The binder covers a patch of a sugar epimerase made of several strands and their neighboring loops, where nonpolar side chains lie among charged and polar ones. It is a 74-residue minibinder that meets this surface with its second and third helices.

Target sequence: MAHLISGDMIVDERGTVKFVNDFDFKNVKRFYQVENHARGYIRAWHGHKTEDKYVYVVSGSALVGVVDLKTEEIQKFILSAKKPRVLWVPANSANGFMSLEENTKVIFFSSHTLEESKKDDLRFPYDKWNIWNIDYY

Starting binder: SNYTRKELRGILAAMIELVEARVDKYPELRVYLDEMREWKRTGNFTAQDLKDDGDIILTYLRYKERQDARRENQ

Here is the predicted structure of the unmutated complex.
Amino acid sequence: MAHLISGDMIVDERGTVKFVNDFDFKNVKRFYQVENHARGYIRAWHGHKTEDKYVYVVSGSALVGVVDLKTEEIQKFILSAKKPRVLWVPANSANGFMSLEENTKVIFFSSHTLEESKKDDLRFPYDKWNIWNIDYY
Amino acid sequence: SNYTRKELRGILAAMIELVEARVDKYPELRVYLDEMREWKRTGNFTAQDLKDDGDIILTYLRYKERQDARRENQ
Repeated sequence: MAHLISGDMIVDERGTVKFVNDFDFKNVKRFYQVENHARGYIRAWHGHKTEDKYVYVVSGSALVGVVDLKTEEIQKFILSAKKPRVLWVPANSANGFMSLEENTKVIFFSSHTLEESKKDDLRFPYDKWNIWNIDYY
Repeated sequence: SNYTRKELRGILAAMIELVEARVDKYPELRVYLDEMREWKRTGNFTAQDLKDDGDIILTYLRYKERQDARRENQ
């Protein structure tokens, strides 16, 4: 259900341009950026019945989980600034991520305004679907 | 990169083998495995492409294999 939209990059004498030209902003109403304090920190699970999310890693790398809320089928994706890609997270999913590197920065694009998203916010404990393999006691 | 094309193809083959051994346990690596297999088939990749995929894969595996080792030692 969730899938990657591939991007690319160009390197020249001035630096690097990264792009995901197949990503289309027509369904996007807002975005926000997240940075955890350190690698290994987790933000999960954020569920939405009608909201689509799109995930892009600006720096570092992240393990991103997507759970179909109807079937509870779990998908996992490794996103990295070294390989520009946008992960589409469809409606009726829960999502979360774990930072795999220091200074990992992740942008989320959303199909909903903040006000709309607040009315469609389902939260679950991070370990309800424990793809993180972390046993903190 | 200082590697010849022959050396780069050798590194690519080694990375494919490493991921093939692990992709059943870590299916999230399959997209990288498929990409590297396409590179092997076409020859269409740079030293930087290989370094980038390698860095991503090894960063993830170091984390996951460290977690597995910790559980086995308990």

Every complex described here is a model, and every outcome is predicted from such models rather than measured. Each round edits the template, meaning the best binder so far, and is compared with it.

What happens with Asp55Glu and Ile56Thr together? In the binder's helix 3, Asp55 forms a salt bridge with target Lys82, and Ile56 rests against target Ser80 and Lys82. The pair ranks far lower than the template. The model cannot place this binder with confidence, so there are no new contacts to read. A longer acid may misalign the bridge, or threonine may offer too little nonpolar surface.

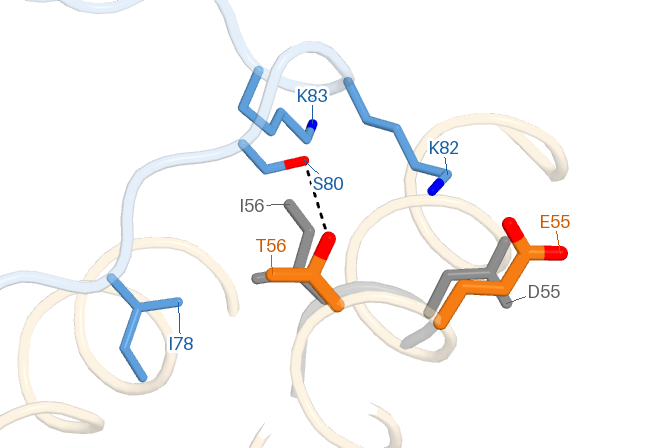
Asp55Glu and Ile56Thr, with old side chains in gray, new ones in orange, and target Ile78, Ser80, Lys82 and Lys83 in blue. These views use one predicted model apiece and draw its polar contacts as dashes; the text follows the consensus of the predictions, so the two can differ.

How does Tyr60Ala fare? The binder's Tyr60, also in helix 3, lies on a nonpolar cluster of target Leu63, Ile78 and Leu100. The edit is computed to be unfavorable. Alanine reaches only Ile78 of that cluster. Binder Pro27 and Glu28 pick up contacts nearby, but these apparently do not make up for the surface the ring covered.

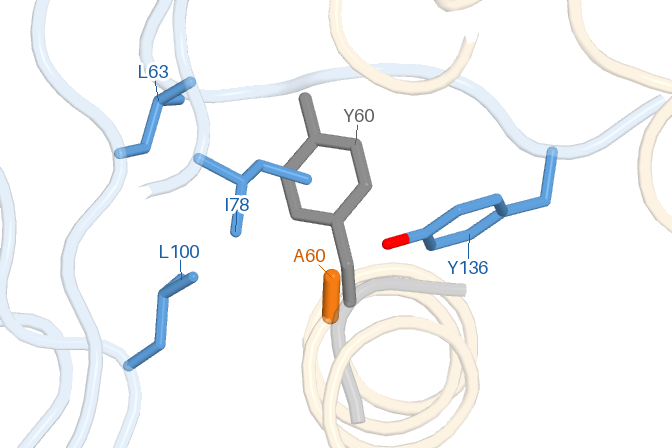
Tyr60Ala beside target Leu63, Ile78 and Leu100.

What does Thr59Ile do? Binder Thr59 sits in helix 3 against target Glu101. The variant ranks about level with the template and is not kept. Isoleucine touches the same glutamate, and binder Ile56 gains a contact with target Lys83. In this setting, the larger side chain seems to find little extra to cover.

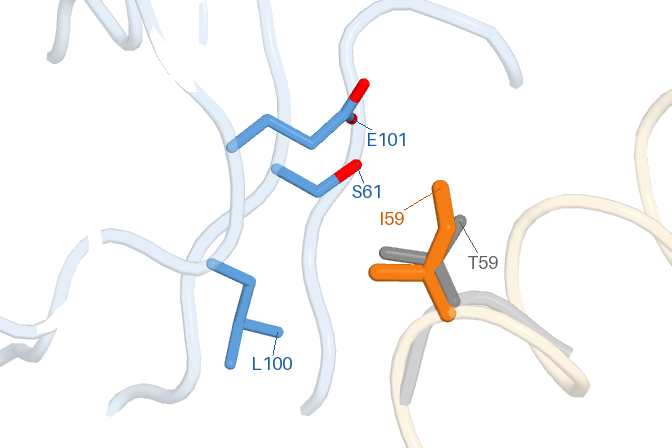
Thr59Ile with target Ser61, Leu100 and Glu101.

What comes of combining Val31Glu and Asp52Val? Binder Val31, in helix 2, touches target Leu4, while Asp52, in helix 3, leans on target Lys82. This design comes out ahead in the prediction and becomes the template. Glu31 forms a salt bridge with target Arg85, and Val52 lies against target Lys82 and Lys83, probably using the nonpolar stems of these lysines. Binder Lys51 also no longer sits close to the like charge of target Lys82. Any of these changes could help, and this round cannot divide the credit.

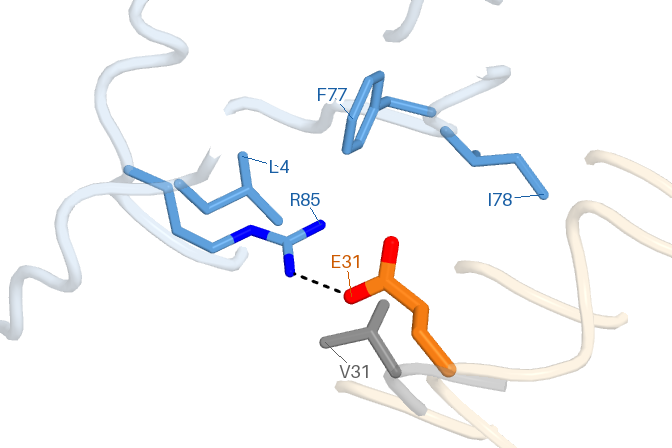
Val31Glu among target Leu4, Phe77, Ile78 and Arg85.

What if Glu31Lys reverses that charge? The binder's Glu31 is paired with target Arg85. The edit is expected to reduce affinity sharply. No reliable bound arrangement emerges, and the likely reason is that attraction to the arginine has turned into repulsion.

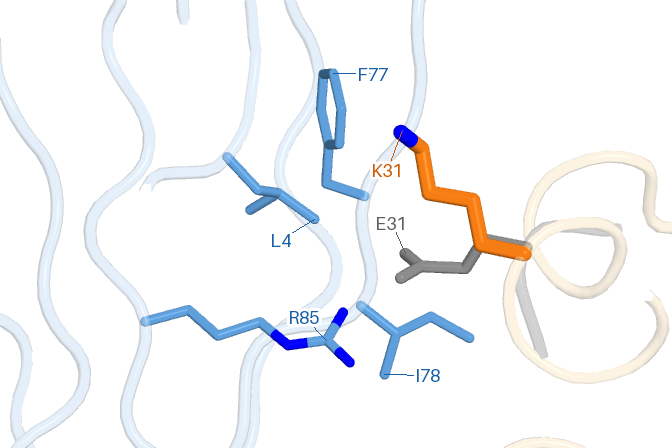
Glu31Lys near target Leu4 and Arg85.

Where does Tyr60Met rank? In the current template, the binder's tyrosine covers target Ile78 and Leu100. Methionine scores far below it. The new side chain reaches both residues, but binder Leu29 loses target Ile78 and binder Tyr63 loses target Leu100. A rigid ring may support the surrounding interface in a way that a flexible chain cannot.

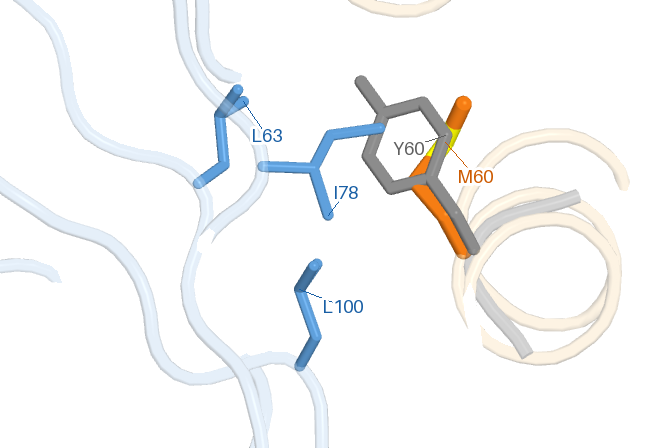
Tyr60Met with target Leu63, Ile78 and Leu100.

How does Glu31Tyr compare? It puts an aromatic ring in place of the binder acid that bridges to target Arg85. The variant ranks lower than the template. Tyr31 lies against target Leu4, Lys83 and Arg85, and binder Tyr32 gains a contact with target Lys83. The salt bridge is gone, however, which suggests that complementary charge is worth more here than broader contact.

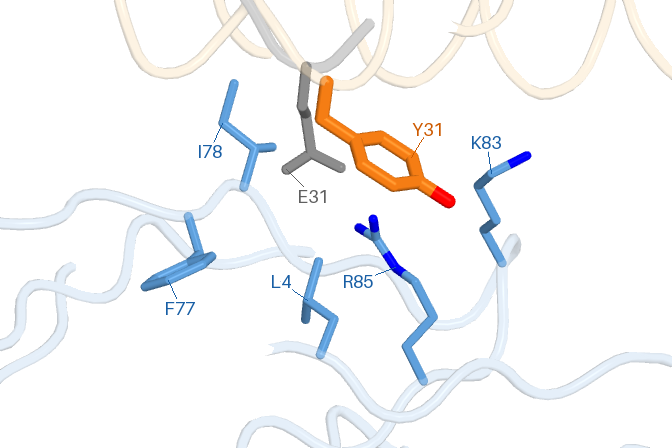
Glu31Tyr beside target Leu4, Lys83 and Arg85.

What follows from Lys64Met with Arg66Glu, farther along helix 3? Binder Lys64 donates a hydrogen bond to the backbone of target Trp132, and binder Arg66 sits near target Arg39. The pair is computed to be favorable, and both edits are carried forward. Glu66 replaces a meeting of like charges with a salt bridge to Arg39. Met64 rests on target Asn133 and hydrogen-bonds to it through its own backbone, while binder Asp68 gains a hydrogen bond to the same asparagine. Both the charge reversal and the closer fit to this loop are plausible causes.

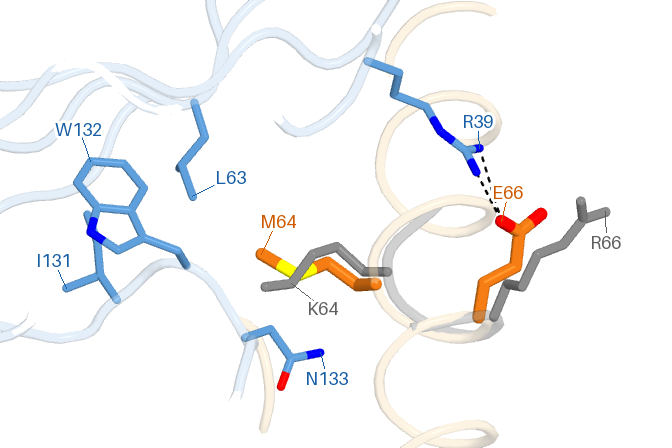
Lys64Met and Arg66Glu with target Arg39, Trp132 and Asn133.

What does Thr59Ile do on this newer template? The binder's threonine still contacts target Glu101. This time the edit scores above the template and is kept. Ile59 spans target Lys82, Leu100 and Glu101, and binder Ile56 regains contact with Lys82. Meanwhile binder Asp55 loses its salt bridge to that lysine, and binder Tyr60 loses target Leu63. The intervening edits may have seated the helix so that isoleucine can bury more surface, a sign that an edit's value depends on its background.

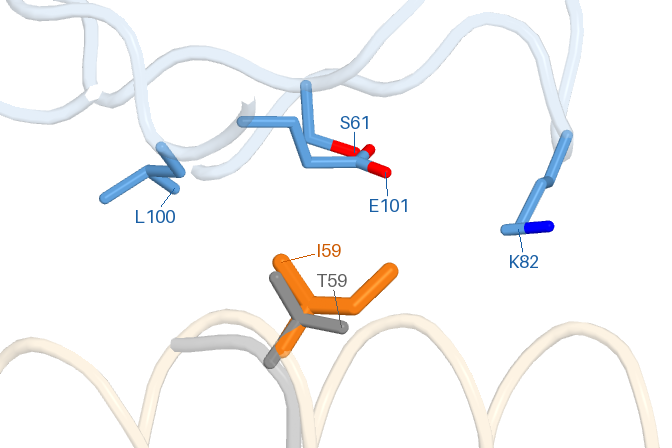
Thr59Ile among target Ser61, Lys82, Leu100 and Glu101.

How do Glu31Phe and Tyr63Ser fare together? Binder Glu31 pairs with target Arg85, and Tyr63, in helix 3, spreads over target Arg39, Gly40, Met98 and Leu100. The design comes out far behind in the prediction. Phe31 finds no lasting partner, Ser63 only grazes target Leu100, and binder Gln67 loses target Asn133. Giving up a salt bridge and a broad aromatic contact at once probably explains the drop, though their shares are unknown.

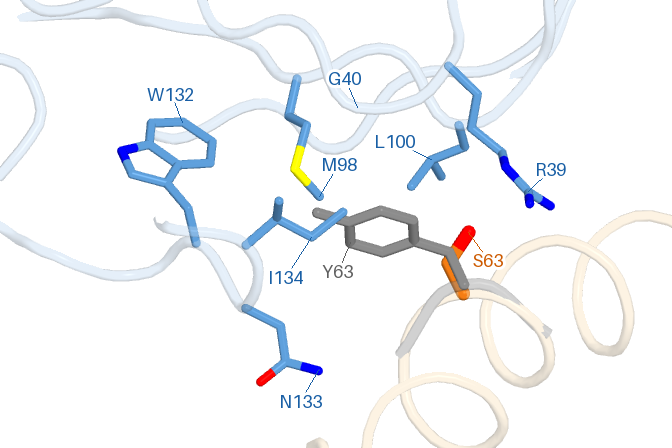
Tyr63Ser with target Arg39, Gly40, Met98 and Leu100.

What is the effect of Glu28Met with Glu35Phe in helix 2? Binder Glu28 touches target Ile78 and forms a salt bridge with target Lys76, while binder Glu35 bridges to target Lys83. The edits are expected to reduce affinity greatly. Met28 nestles against target Leu63, Lys76, Phe77 and Ile78, but Phe35 makes no consistent contact. Both bridges vanish, as do the hydrogen bonds from binder Tyr32 to target Arg85 and the Ile78 backbone. Added nonpolar contact seems a poor exchange for this polar network.

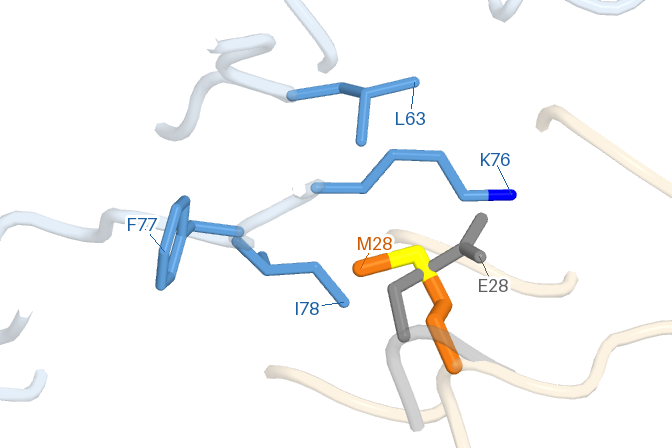
Glu28Met beside target Leu63, Lys76, Phe77 and Ile78.

And Asp55Arg? The binder's Asp55 now lies against target Lys82 without a salt bridge. The variant ranks far lower. Arginine still touches that lysine, but binder Ile56 and Ile59 both lose it, and Ile59 also loses target Leu100. A bulky positive group beside a lysine probably disturbs the packing of this stretch of helix.

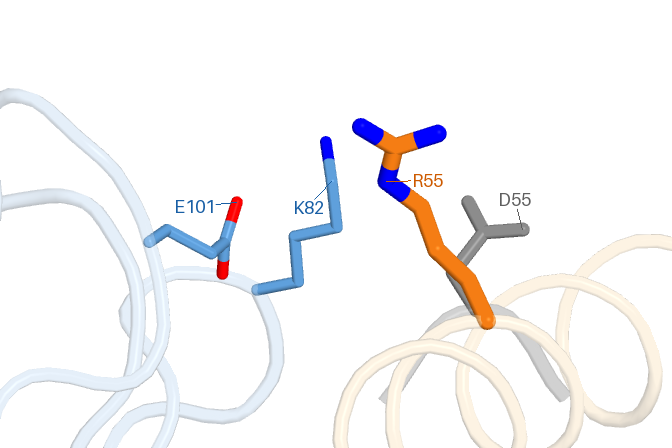
Asp55Arg near target Lys82 and Glu101.

What happens when Glu31His accompanies Ile56Met? Binder Glu31 bridges to target Arg85, and binder Ile56 fits against target Ser80, Lys82 and Lys83. The combination is computed to be strongly unfavorable. His31 makes only glancing contact with the arginine. Met56 keeps the isoleucine's partners and adds target Ile78, which binder Leu29 loses. The missing salt bridge fits the earlier results at position 31, although methionine may carry its own cost.

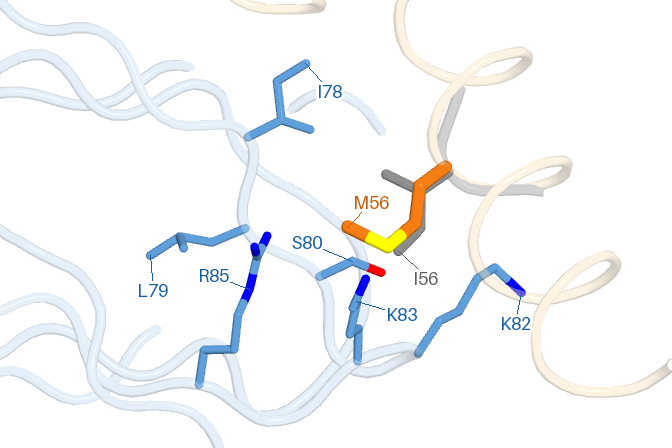
Ile56Met with target Ile78, Ser80, Lys82 and Lys83.

How does Leu29Glu with Asp68Leu turn out? Binder Leu29, in helix 2, touches target Ile78, and Asp68, in helix 3, hydrogen-bonds to target Asn133. The pair scores below the template. Glu29 hardly reaches Ile78. Leu68 settles on target Ile134 and Tyr136, while binder Met64, Gln67 and Arg71 each lose an interaction with target Asn133. The cost may come from placing a charge beside a nonpolar residue, from loosening the network around the asparagine, or from both.

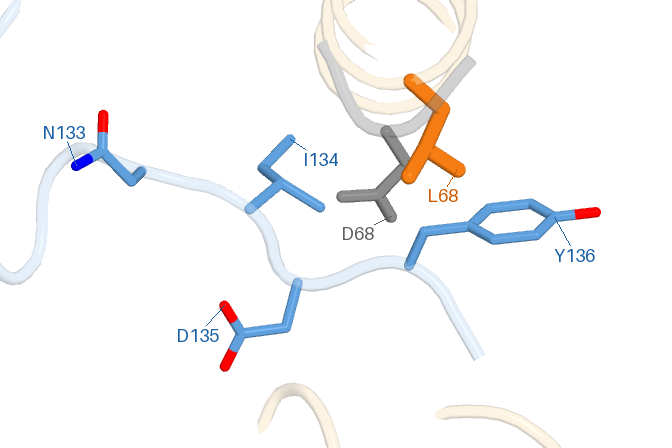
Asp68Leu beside target Asn133, Ile134, Asp135 and Tyr136.

What does Arg71Lys change? Near the end of helix 3, binder Arg71 hydrogen-bonds to target Asn133 and forms a salt bridge with target Asp135. Predicted affinity is essentially unchanged, and the template keeps its arginine. Lysine retains the hydrogen bond and lies against target Ile134 and Asp135, contact that may offset the lost bridge.

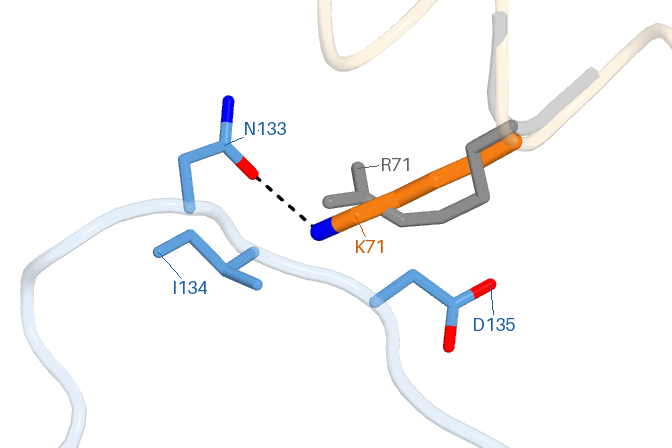
Arg71Lys with target Asn133, Ile134 and Asp135.

Where do Glu28Gln and Ile59Val leave the design? Binder Glu28 touches target Ile78 and pairs with target Lys76, while binder Ile59 contacts target Lys82, Leu100 and Glu101. The variant comes out far behind in the prediction. Gln28 keeps both neighbors but lacks the charge for a salt bridge. Val59 no longer reaches target Lys82, although binder Asp55 regains its bridge there. Either loss could be responsible, conservative as both edits look.

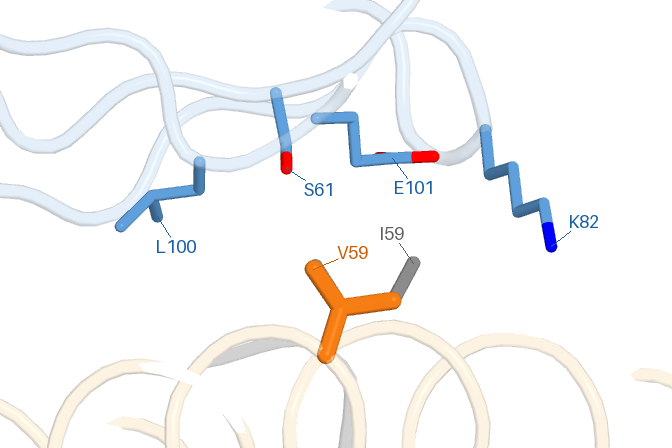
Ile59Val among target Ser61, Lys82, Leu100 and Glu101.

The best design overall carries Val31Glu, Asp52Val, Thr59Ile, Lys64Met and Arg66Glu. It ranks far higher than the starting binder, and its interface is predicted with confidence.

Final binder: SNYTRKELRGILAAMIELVEARVDKYPELREYLDEMREWKRTGNFTAQDLKVDGDIILIYLRYMEEQDARRENQ

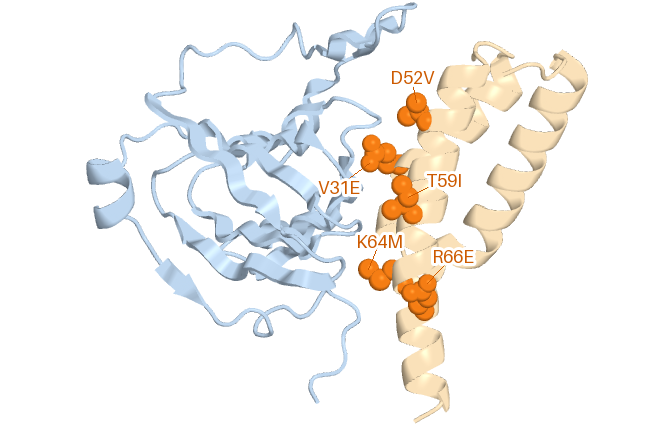
The whole final complex, with the target in pale blue, the binder in pale orange, and side chains that differ from the start as orange spheres.

Against this target, the predictions favor acids facing the positive side chains: binder Glu28, Glu31, Glu35, Asp53 and Glu66 pair with target Lys76, Arg85, Lys83, Lys83 and Arg39, respectively. The evidence is clearest at position 31, where single edits isolate the effect. They also favor aromatic rings at binder positions 60 and 63 over target Ile78, Met98 and Leu100, with branched nonpolar side chains at 29, 52, 56 and 59. Of these, only 60 and 59 are tested alone, and isoleucine at 59 helps only in the later background. Toward the end of helix 3, the preferred designs keep hydrogen bonds to target Asn133, and binder position 71 accepts arginine or lysine.

The predictions argue against positive charge at binder positions 31 and 55, against replacing the ring at 60 with a small or flexible side chain, and against trading salt bridges along helix 2 for bulkier contacts.